# Design review: a minibinder against a plant F-box protein

The starting design was a 63-residue minibinder, modelled against an F-box protein from flowering plants (Mesangiospermae), or possibly one domain of it. Nothing here was measured experimentally: all structures and effects on binding were predicted by computation.

Target sequence: MDAGWIAALSFCGNLKTLRLISCKKVDPSPGPIEHLGSCPTLETLHLQRCQIRDKESANALFLVCIAVRDVVIQDCWGMHNEMFAFASICRRVKFLSLEGCSLLTTDCLESVVLSWVELQQLKVVSCNNIKDSEVTPAMSTLFSALKELKWRPDTRSLLSSDLAGTGIGKKGGRFFKKGRCYKVRNANPFSAE

Starting design: MEIIELEFNSPKPIKVKVKDNLITLAILNEDDDKPEIISLYIEADEISVEIDGDKLTIIAKDN

This is the structural model for those sequences.
Amino acid sequence: MDAGWIAALSFCGNLKTLRLISCKKVDPSPGPIEHLGSCPTLETLHLQRCQIRDKESANALFLVCIAVRDVVIQDCWGMHNEMFAFASICRRVKFLSLEGCSLLTTDCLESVVLSWVELQQLKVVSCNNIKDSEVTPAMSTLFSALKELKWRPDTRSLLSSDLAGTGIGKKGGRFFKKGRCYKVRNANPFSAE
Amino acid sequence: MEIIELEFNSPKPIKVKVKDNLITLAILNEDDDKPEIISLYIEADEISVEIDGDKLTIIAKDN
């Protein structure tokens, strides 16, 4: 897939949603970033089973999507910290869903989401290098301020039934907003306080 | 199979031309006399484009 088309989207003042599914060579622009515009109307970026070529391609993608409000990244197995870290520039993000991105670490996630002053909803599921035990006090404070939180990052360390029905929205409920103590950070799902 | 889906806020008519691996989109804005032209190259054996209201879907398949 030729990446030049992503740059052309920066001239489209009516684009609301960009959804890429199973795209193996996502490269929004091979040219210099200073020549890359941004899409001012974009609200949603959805990546599912995509392979982004390198850090520079990820940087270009997030620059084009700088106005984005909703970010959904699902099963992008090759997405590592250096690719995701640049998403911090998308300061208008209100919703993040990360599912099945096992190369991302807790530190990387925290550095990005703590930059998002408008963040209201966070979903993290099956991201096996993000650990409950590594959540910092700053991140716990963020969790307490969210309107909705679904936190199931490392399914290997959790009993799935213990967290079932506590997701974001209608299906999953609101498990950090309903009677849970955010100060309890343990391998068990926050029942001790 | 690769899928690209574009959804627009205020869908004007979108004209689509597909020739081999080149996809050209002409998006008409109501406050602008000229359309926005977007060209995409997708290396694939089969390319189909579907438009459903304000949503455009490009499906690219290798055999």

The binder's first strand paired with the target strand K16 to I21. Binder residues I3, E5, E7 and N9 made backbone hydrogen bonds running from target I21 back to N14, and E5 formed a salt bridge with target R19. The intervening binder side chains, I4, L6 and F8, met a largely hydrophobic surface that included target W5, C12, L15 and L20. From the binder's fourth strand, I38 and L40 reached A8 and W5 on a target helix.

Each candidate was made from the parent sequence, meaning the best design up to that point. All changes were in the binder.

## N9A

Loop residue N9, which lay against target K16 and made a backbone hydrogen bond with target N14, became alanine. Predicted affinity was essentially unchanged, and the change was not kept. A9 lost the contact with target K16 but held target N14 through its backbone, suggesting that the main chain mattered more here than the side chain.

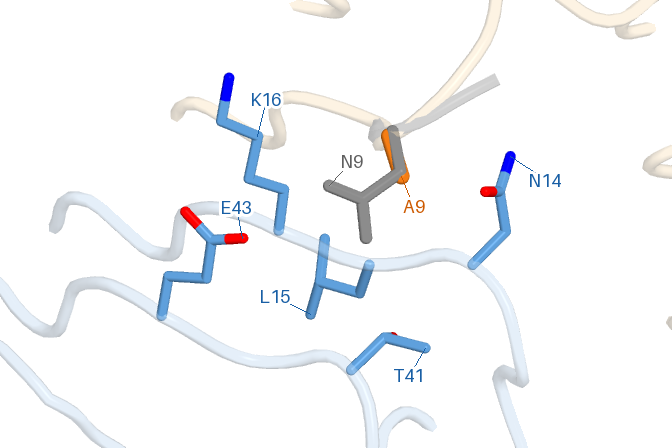
N9A beside target N14, K16 and E43, with the old side chain in gray, the new one in orange and target residues in blue. In every panel, a dashed line is a polar contact in that particular model; the text goes by what most predictions agree on, which may be fewer bonds.

## I4E, E5M, L6Q and S10A

I4 had touched target M1, W5 and L20, while E5 paired with target R19, L6 rested on target L15 and S10 grazed target N14. With all four replaced, computed binding went down sharply. The binder sat differently, with E4 bonded to the backbone of target G13, Q6 against target F11, and no lasting contact from M5 or A10. Making the hydrophobic face polar and removing the salt bridge were both plausible causes.

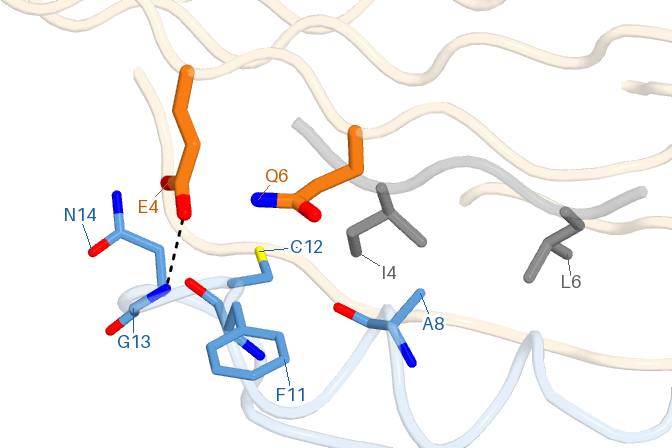
I4E and L6Q near target F11, C12 and G13, with the old binder laid onto the new pose.

## E2S, E36R, S39R and L40E

In the parent sequence, E2 contacted target C23 and K24, L40 lay on target W5, and E36 and S39 brushed target F11 and W5, respectively. The candidate was a poorer predicted binder. S2 bonded to the backbone of target S22, R36 met target F11, E40 stayed on target W5 and R39 made no stable contact. F8 and I38 both lost target C12. A carboxylate may have suited the tryptophan less than leucine did, but that change was not isolated.

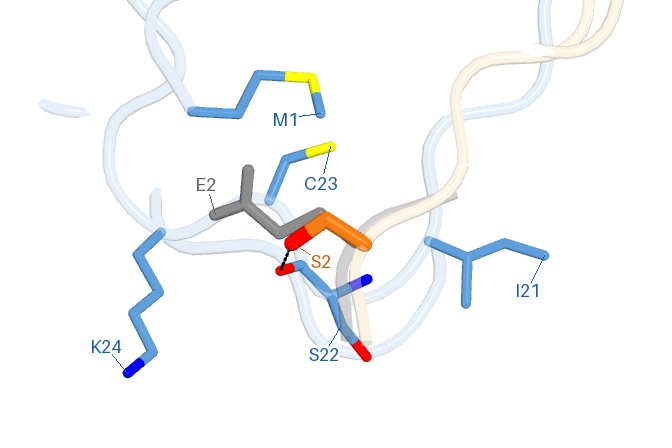
E2S beside target S22, C23 and K24.

## E7D

This change shortened E7, which paired with the backbone of target K16 and T17 and also hydrogen-bonded to that threonine through its side chain. Predicted affinity decreased greatly. D7 kept the backbone pairing but lost the side-chain bond, and the pose shifted, bringing binder K15 and K17 against target F190 and P189. Aspartate's low preference for strands may have unsettled the paired edge.

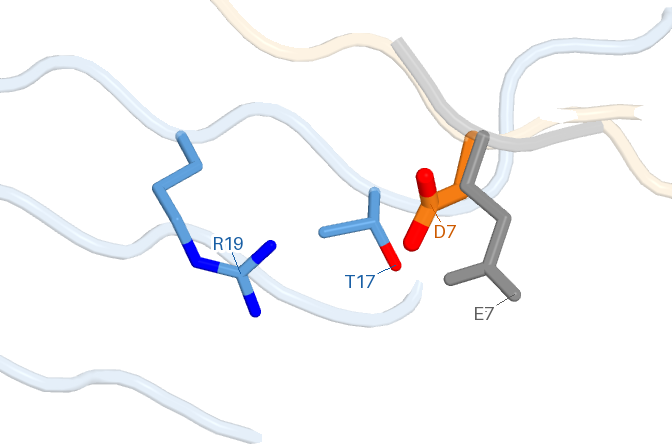
E7D near target T17 and R19, with the old binder laid onto the new pose.

## F8G

Glycine replaced F8, whose ring lay among target C12, N14 and L15. The candidate was expected to be a much weaker binder, and it could not be placed reliably on the target. The change probably both emptied a packing site and loosened the strand.

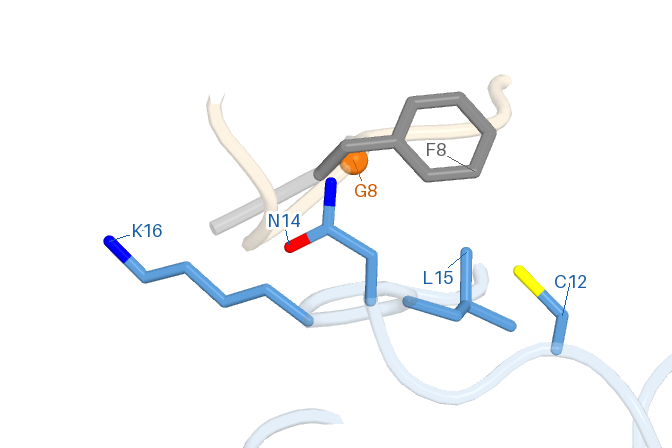
F8G laid onto the parent's pose, near target C12, N14 and L15.

## E5D, E7T, S39W and E43F

Two changes fell on the paired strand, where E5 met target R19 and E7 met target K16 and T17. S39 had only skimmed target W5, and binder E43 had no regular partner. Predicted affinity was far lower. No dependable pose emerged, so contacts could not show which change was responsible.

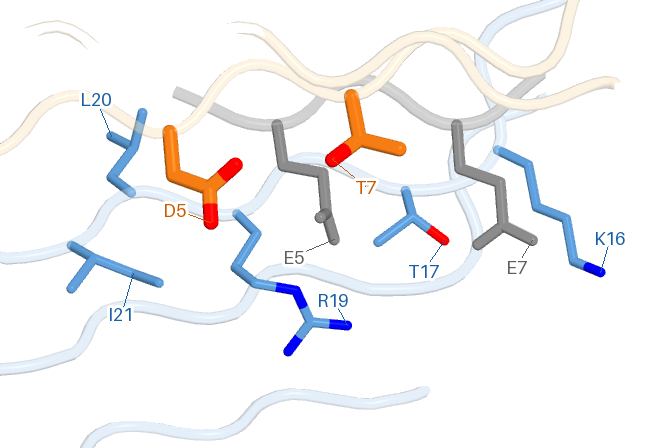
E7T and E5D laid onto the parent's pose, near target K16, T17 and R19.

## E7T, N9D, K15R and E36L

E7 and N9 had held the target stretch from N14 to T17, E36 had lightly touched target F11, and K15 had no persistent contact. Predicted affinity increased, and this candidate became the parent sequence.

T7 retained the strand pairing and hydrogen-bonded to target T17, D9 rested against target N14 and K16, and L36 settled on target F11. R15 remained unengaged. In the shifted pose, N29 bonded to the backbone of target F11 and I38 reached target W5, although F8 and I38 lost target C12. Leucine plausibly suited the aromatic ring better than glutamate had, but the gain belonged to the four changes together.

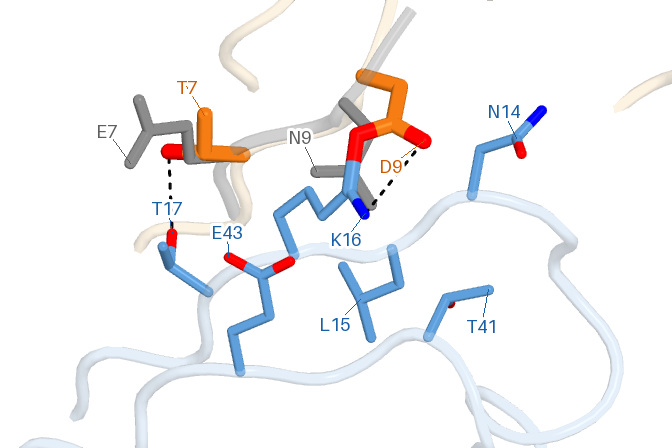
E7T and N9D beside target N14, K16 and T17.

## E2I, E5M, F8Y and L40R

All four positions were at the interface: E2 at target S22 and C23, E5 at target R19, F8 at target N14 and L15, and L40 at target W5. Computed binding went down steeply, leaving no trustworthy pose. The removed salt bridge, the added ring hydroxyl and the new charge beside the tryptophan could each have contributed.

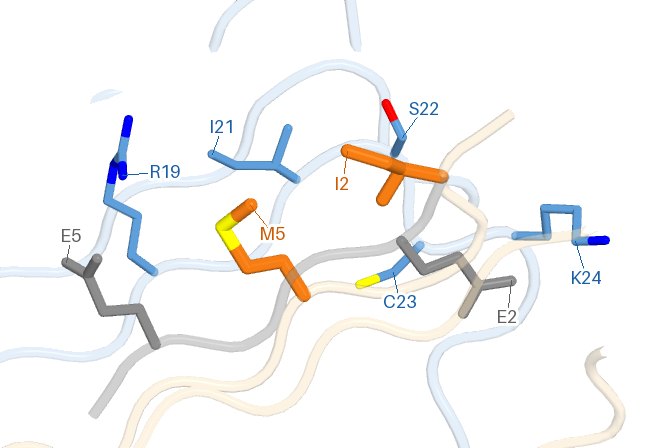
E2I and E5M laid onto the parent's pose, near target R19, S22 and C23.

## M1S

Serine replaced the binder's first residue, a methionine in marginal contact with target I21 and S22. The result was a better predicted binder and was carried forward as the parent sequence. S1 touched the same residues just as lightly, and T7 lost hydrogen bonds to target T17 while keeping its strand pairing. The contacts did not explain the gain.

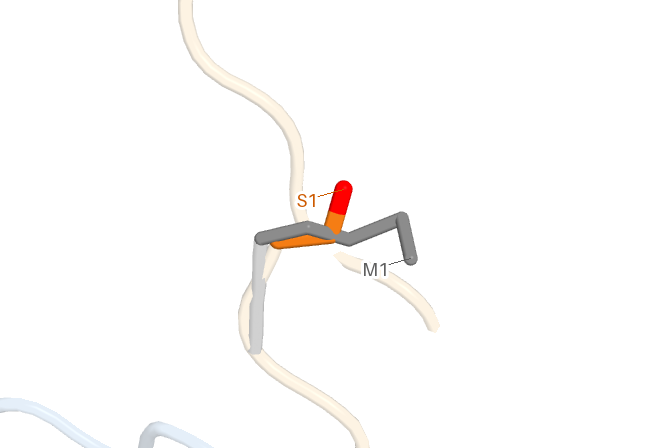
M1S, with no target residue close enough to be drawn.

## F8Q

F8, now resting on target N14 and L15, was changed to glutamine. Predicted affinity decreased by a wide margin, and the binder's position became uncertain. As with glycine, the likely problem was the loss of a large nonpolar surface against the target leucine.

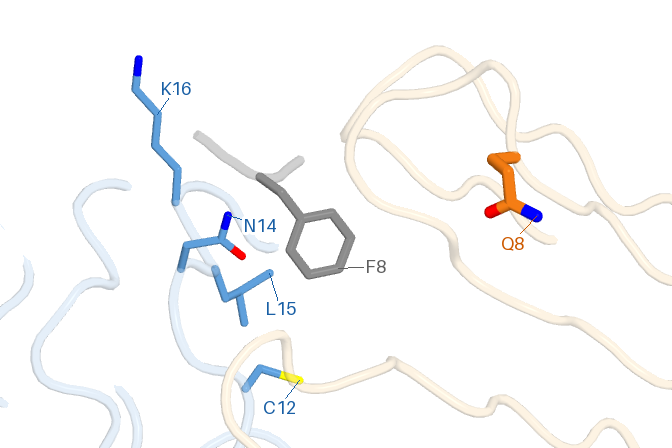
F8Q laid onto the parent's pose, near target N14 and L15.

## D54N

This change removed the charge from D54, a loop residue with no sustained target contact. Computed binding stayed about level, so the parent sequence was retained. N54 was also unengaged, which probably accounted for the indifference, although the pose shifted so that D9 gained target K16 and N29 lost its bond to target G13.

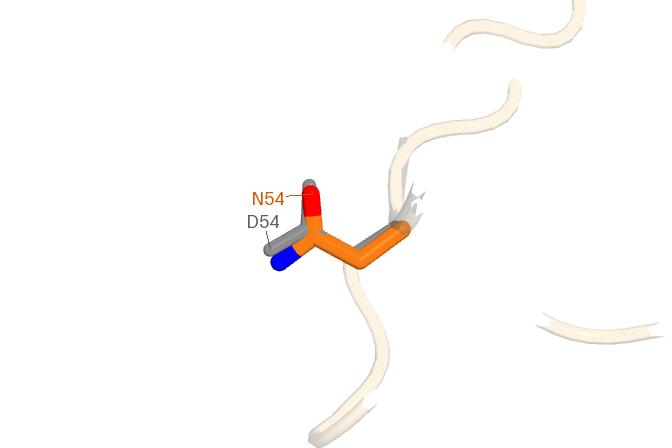
D54N, with no target residue near enough to show.

## T7E

T7, paired through its backbone with target K16 and T17, was returned to the original glutamate. Predicted affinity was about the same, and threonine stayed. E7 kept the pairing and added a hydrogen bond and packing with target T17. As the pose adjusted, I4 gained target M1 and F8 gained target C12, while I38 lost target A8. Either residue evidently served, suggesting that E7T had not been the main source of the earlier gain.

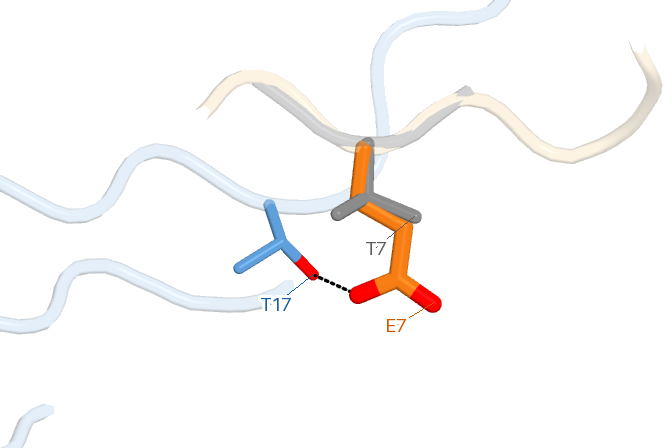
T7E beside target T17.

## E2Y

Tyrosine replaced E2, which lay against target S22 and C23. This candidate was a much poorer predicted binder. Y2 touched the same pair, but the pose moved: L6 lost target L9, and N29 lost its bonds to the backbone of target F11 and G13. F8 and D9 gained target C12 and K16, respectively. Accommodating a bulky ring at one end of the strand may have disturbed the fit farther along.

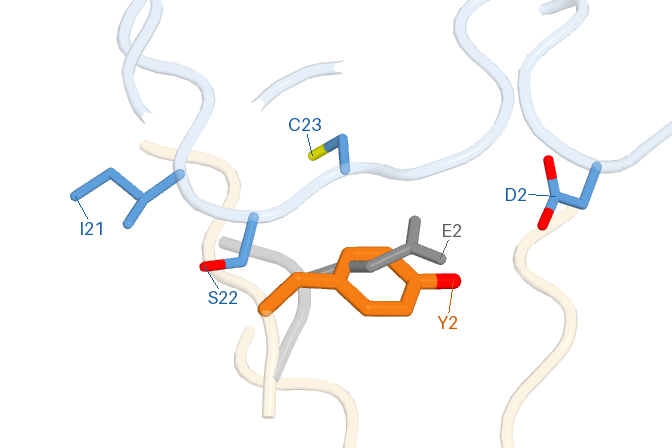
E2Y near target S22 and C23, with the old binder laid onto the new pose.

## L6A

L6, in contact with target L9 and L15, was trimmed to alanine. Computed binding went down a long way, and no reliable placement was found. A methyl group was probably too short to reach the two target leucines.

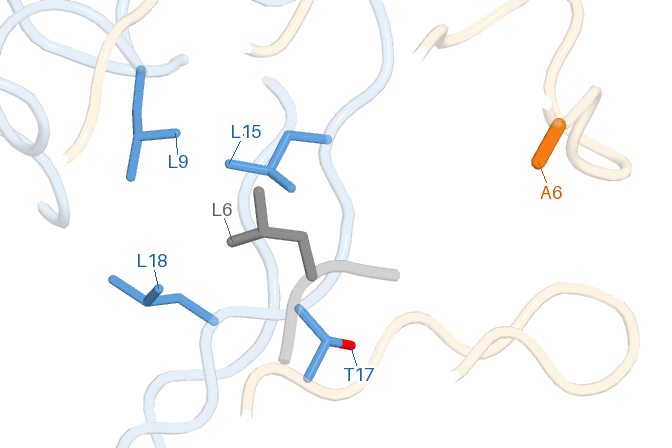
L6A laid onto the parent's pose, near target L9, L15 and L18.

## L6I

The same leucine, against target L9 and L15, was next exchanged for its isomer. Predicted affinity was lower, though the loss was smaller than with alanine. I6 still reached both leucines, but the pose shifted and N29 lost its bond to target G13, while T7 gained bonds to target T17 and F8 reached target C12. The site appeared sensitive to branching as well as size.

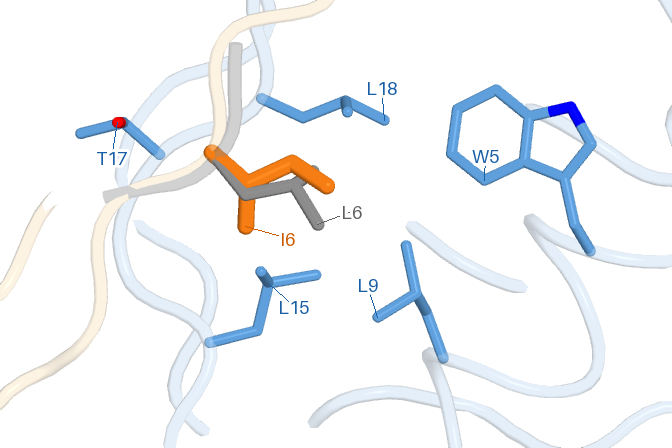
L6I among target W5, L9, L15 and L18.

## I3L

Leucine replaced I3, which met target I21 through both backbone pairing and side-chain packing. The candidate was expected to be a far weaker binder and had no credible pose. Isoleucine branches next to the backbone and favors strands, so it may have steadied this end of the pairing, though no new contacts were available to support that reading.

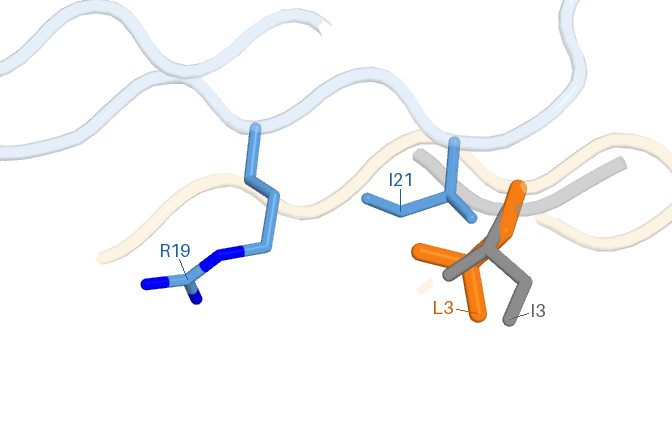
I3L laid onto the parent's pose, near target R19 and I21.

## S1T, E5D, D9P and L36W

S1 had grazed target I21 and S22, E5 had paired with target R19, D9 had bonded to target N14 near the like charge of target E43, and L36 had covered target F11 and C12. Predicted affinity decreased heavily. The binder took a different pose, with W36 against target C23 and K25 and the other three new residues disengaged. Proline lacks a backbone NH and aspartate disfavors strands, so either could have broken the pairing, but the larger residue at 36 could also have been responsible.

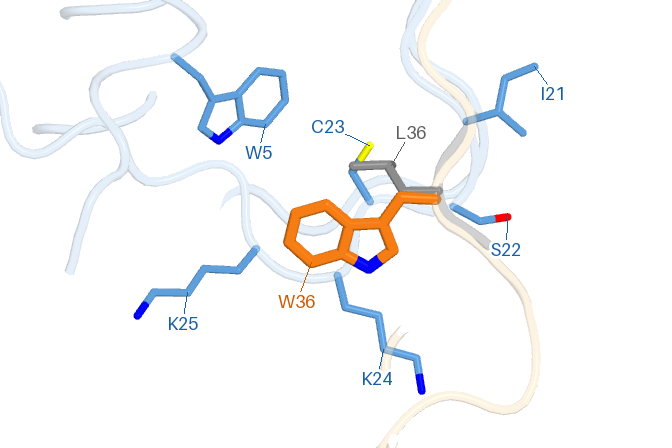
L36W near target C23 and K25, with the old binder laid onto the new pose.

## F8H

Histidine took the place of F8, which lay on target N14 and L15. Predicted affinity was much lower. H8 only skimmed target N14, L15 and K16, and D9 lost its packing on target N14, although E2, I4 and T7 gained contacts. A smaller, more polar ring apparently could not stand in for phenylalanine.

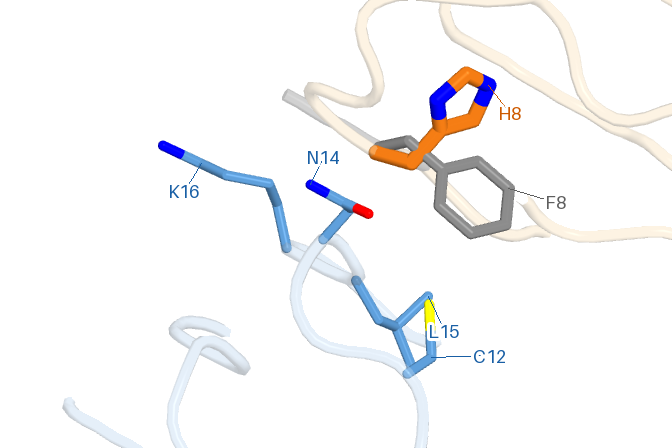
F8H beside target N14, L15 and K16.

## The resulting design: M1S, E7T, N9D, K15R and E36L

The best design overall was the parent sequence established by M1S. It was a better predicted binder than the start, with a confidently modelled interface.

Final sequence: SEIIELTFDSPKPIRVKVKDNLITLAILNEDDDKPLIISLYIEADEISVEIDGDKLTIIAKDN

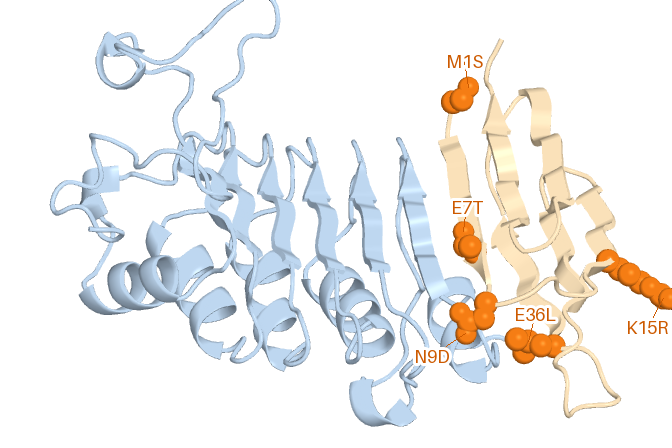
The final complex, with the target in pale blue, the binder in pale orange and side chains that differ from the start as orange spheres.

## What this target wants from a binder

The predictions favored a binder strand paired along target K16 to I21, with closely fitted hydrophobic side chains. Single changes gave the clearest evidence: isoleucine at binder position 3 against target I21, leucine at 6 against target L9 and L15, and phenylalanine at 8 against target N14 and L15. Position 7 accepted threonine or glutamate, and position 9 appeared to contribute mainly through its backbone. Serine was preferred to methionine at position 1, for unclear reasons.

The favored design also kept binder E5 against target R19, and covered target W5, A8 and F11 with the aliphatic binder residues I4, L36, I38 and L40. These were changed only in groups or, for I38, not at all, so their individual importance remained less certain. The same caution applied to the untested polar contacts from binder S10 and K12 to target N14, binder N29 to the backbone of target F11 and G13, and binder D62 to target K24.

The predictions argued against tyrosine at binder position 2, aspartate at 7, alanine at 6, and smaller or more polar residues at 8. Every group of changes that replaced E5 or put a charge at 4 or 40 also lowered predicted affinity. At positions 3 and 6, even exchanging leucine and isoleucine was predicted to weaken binding.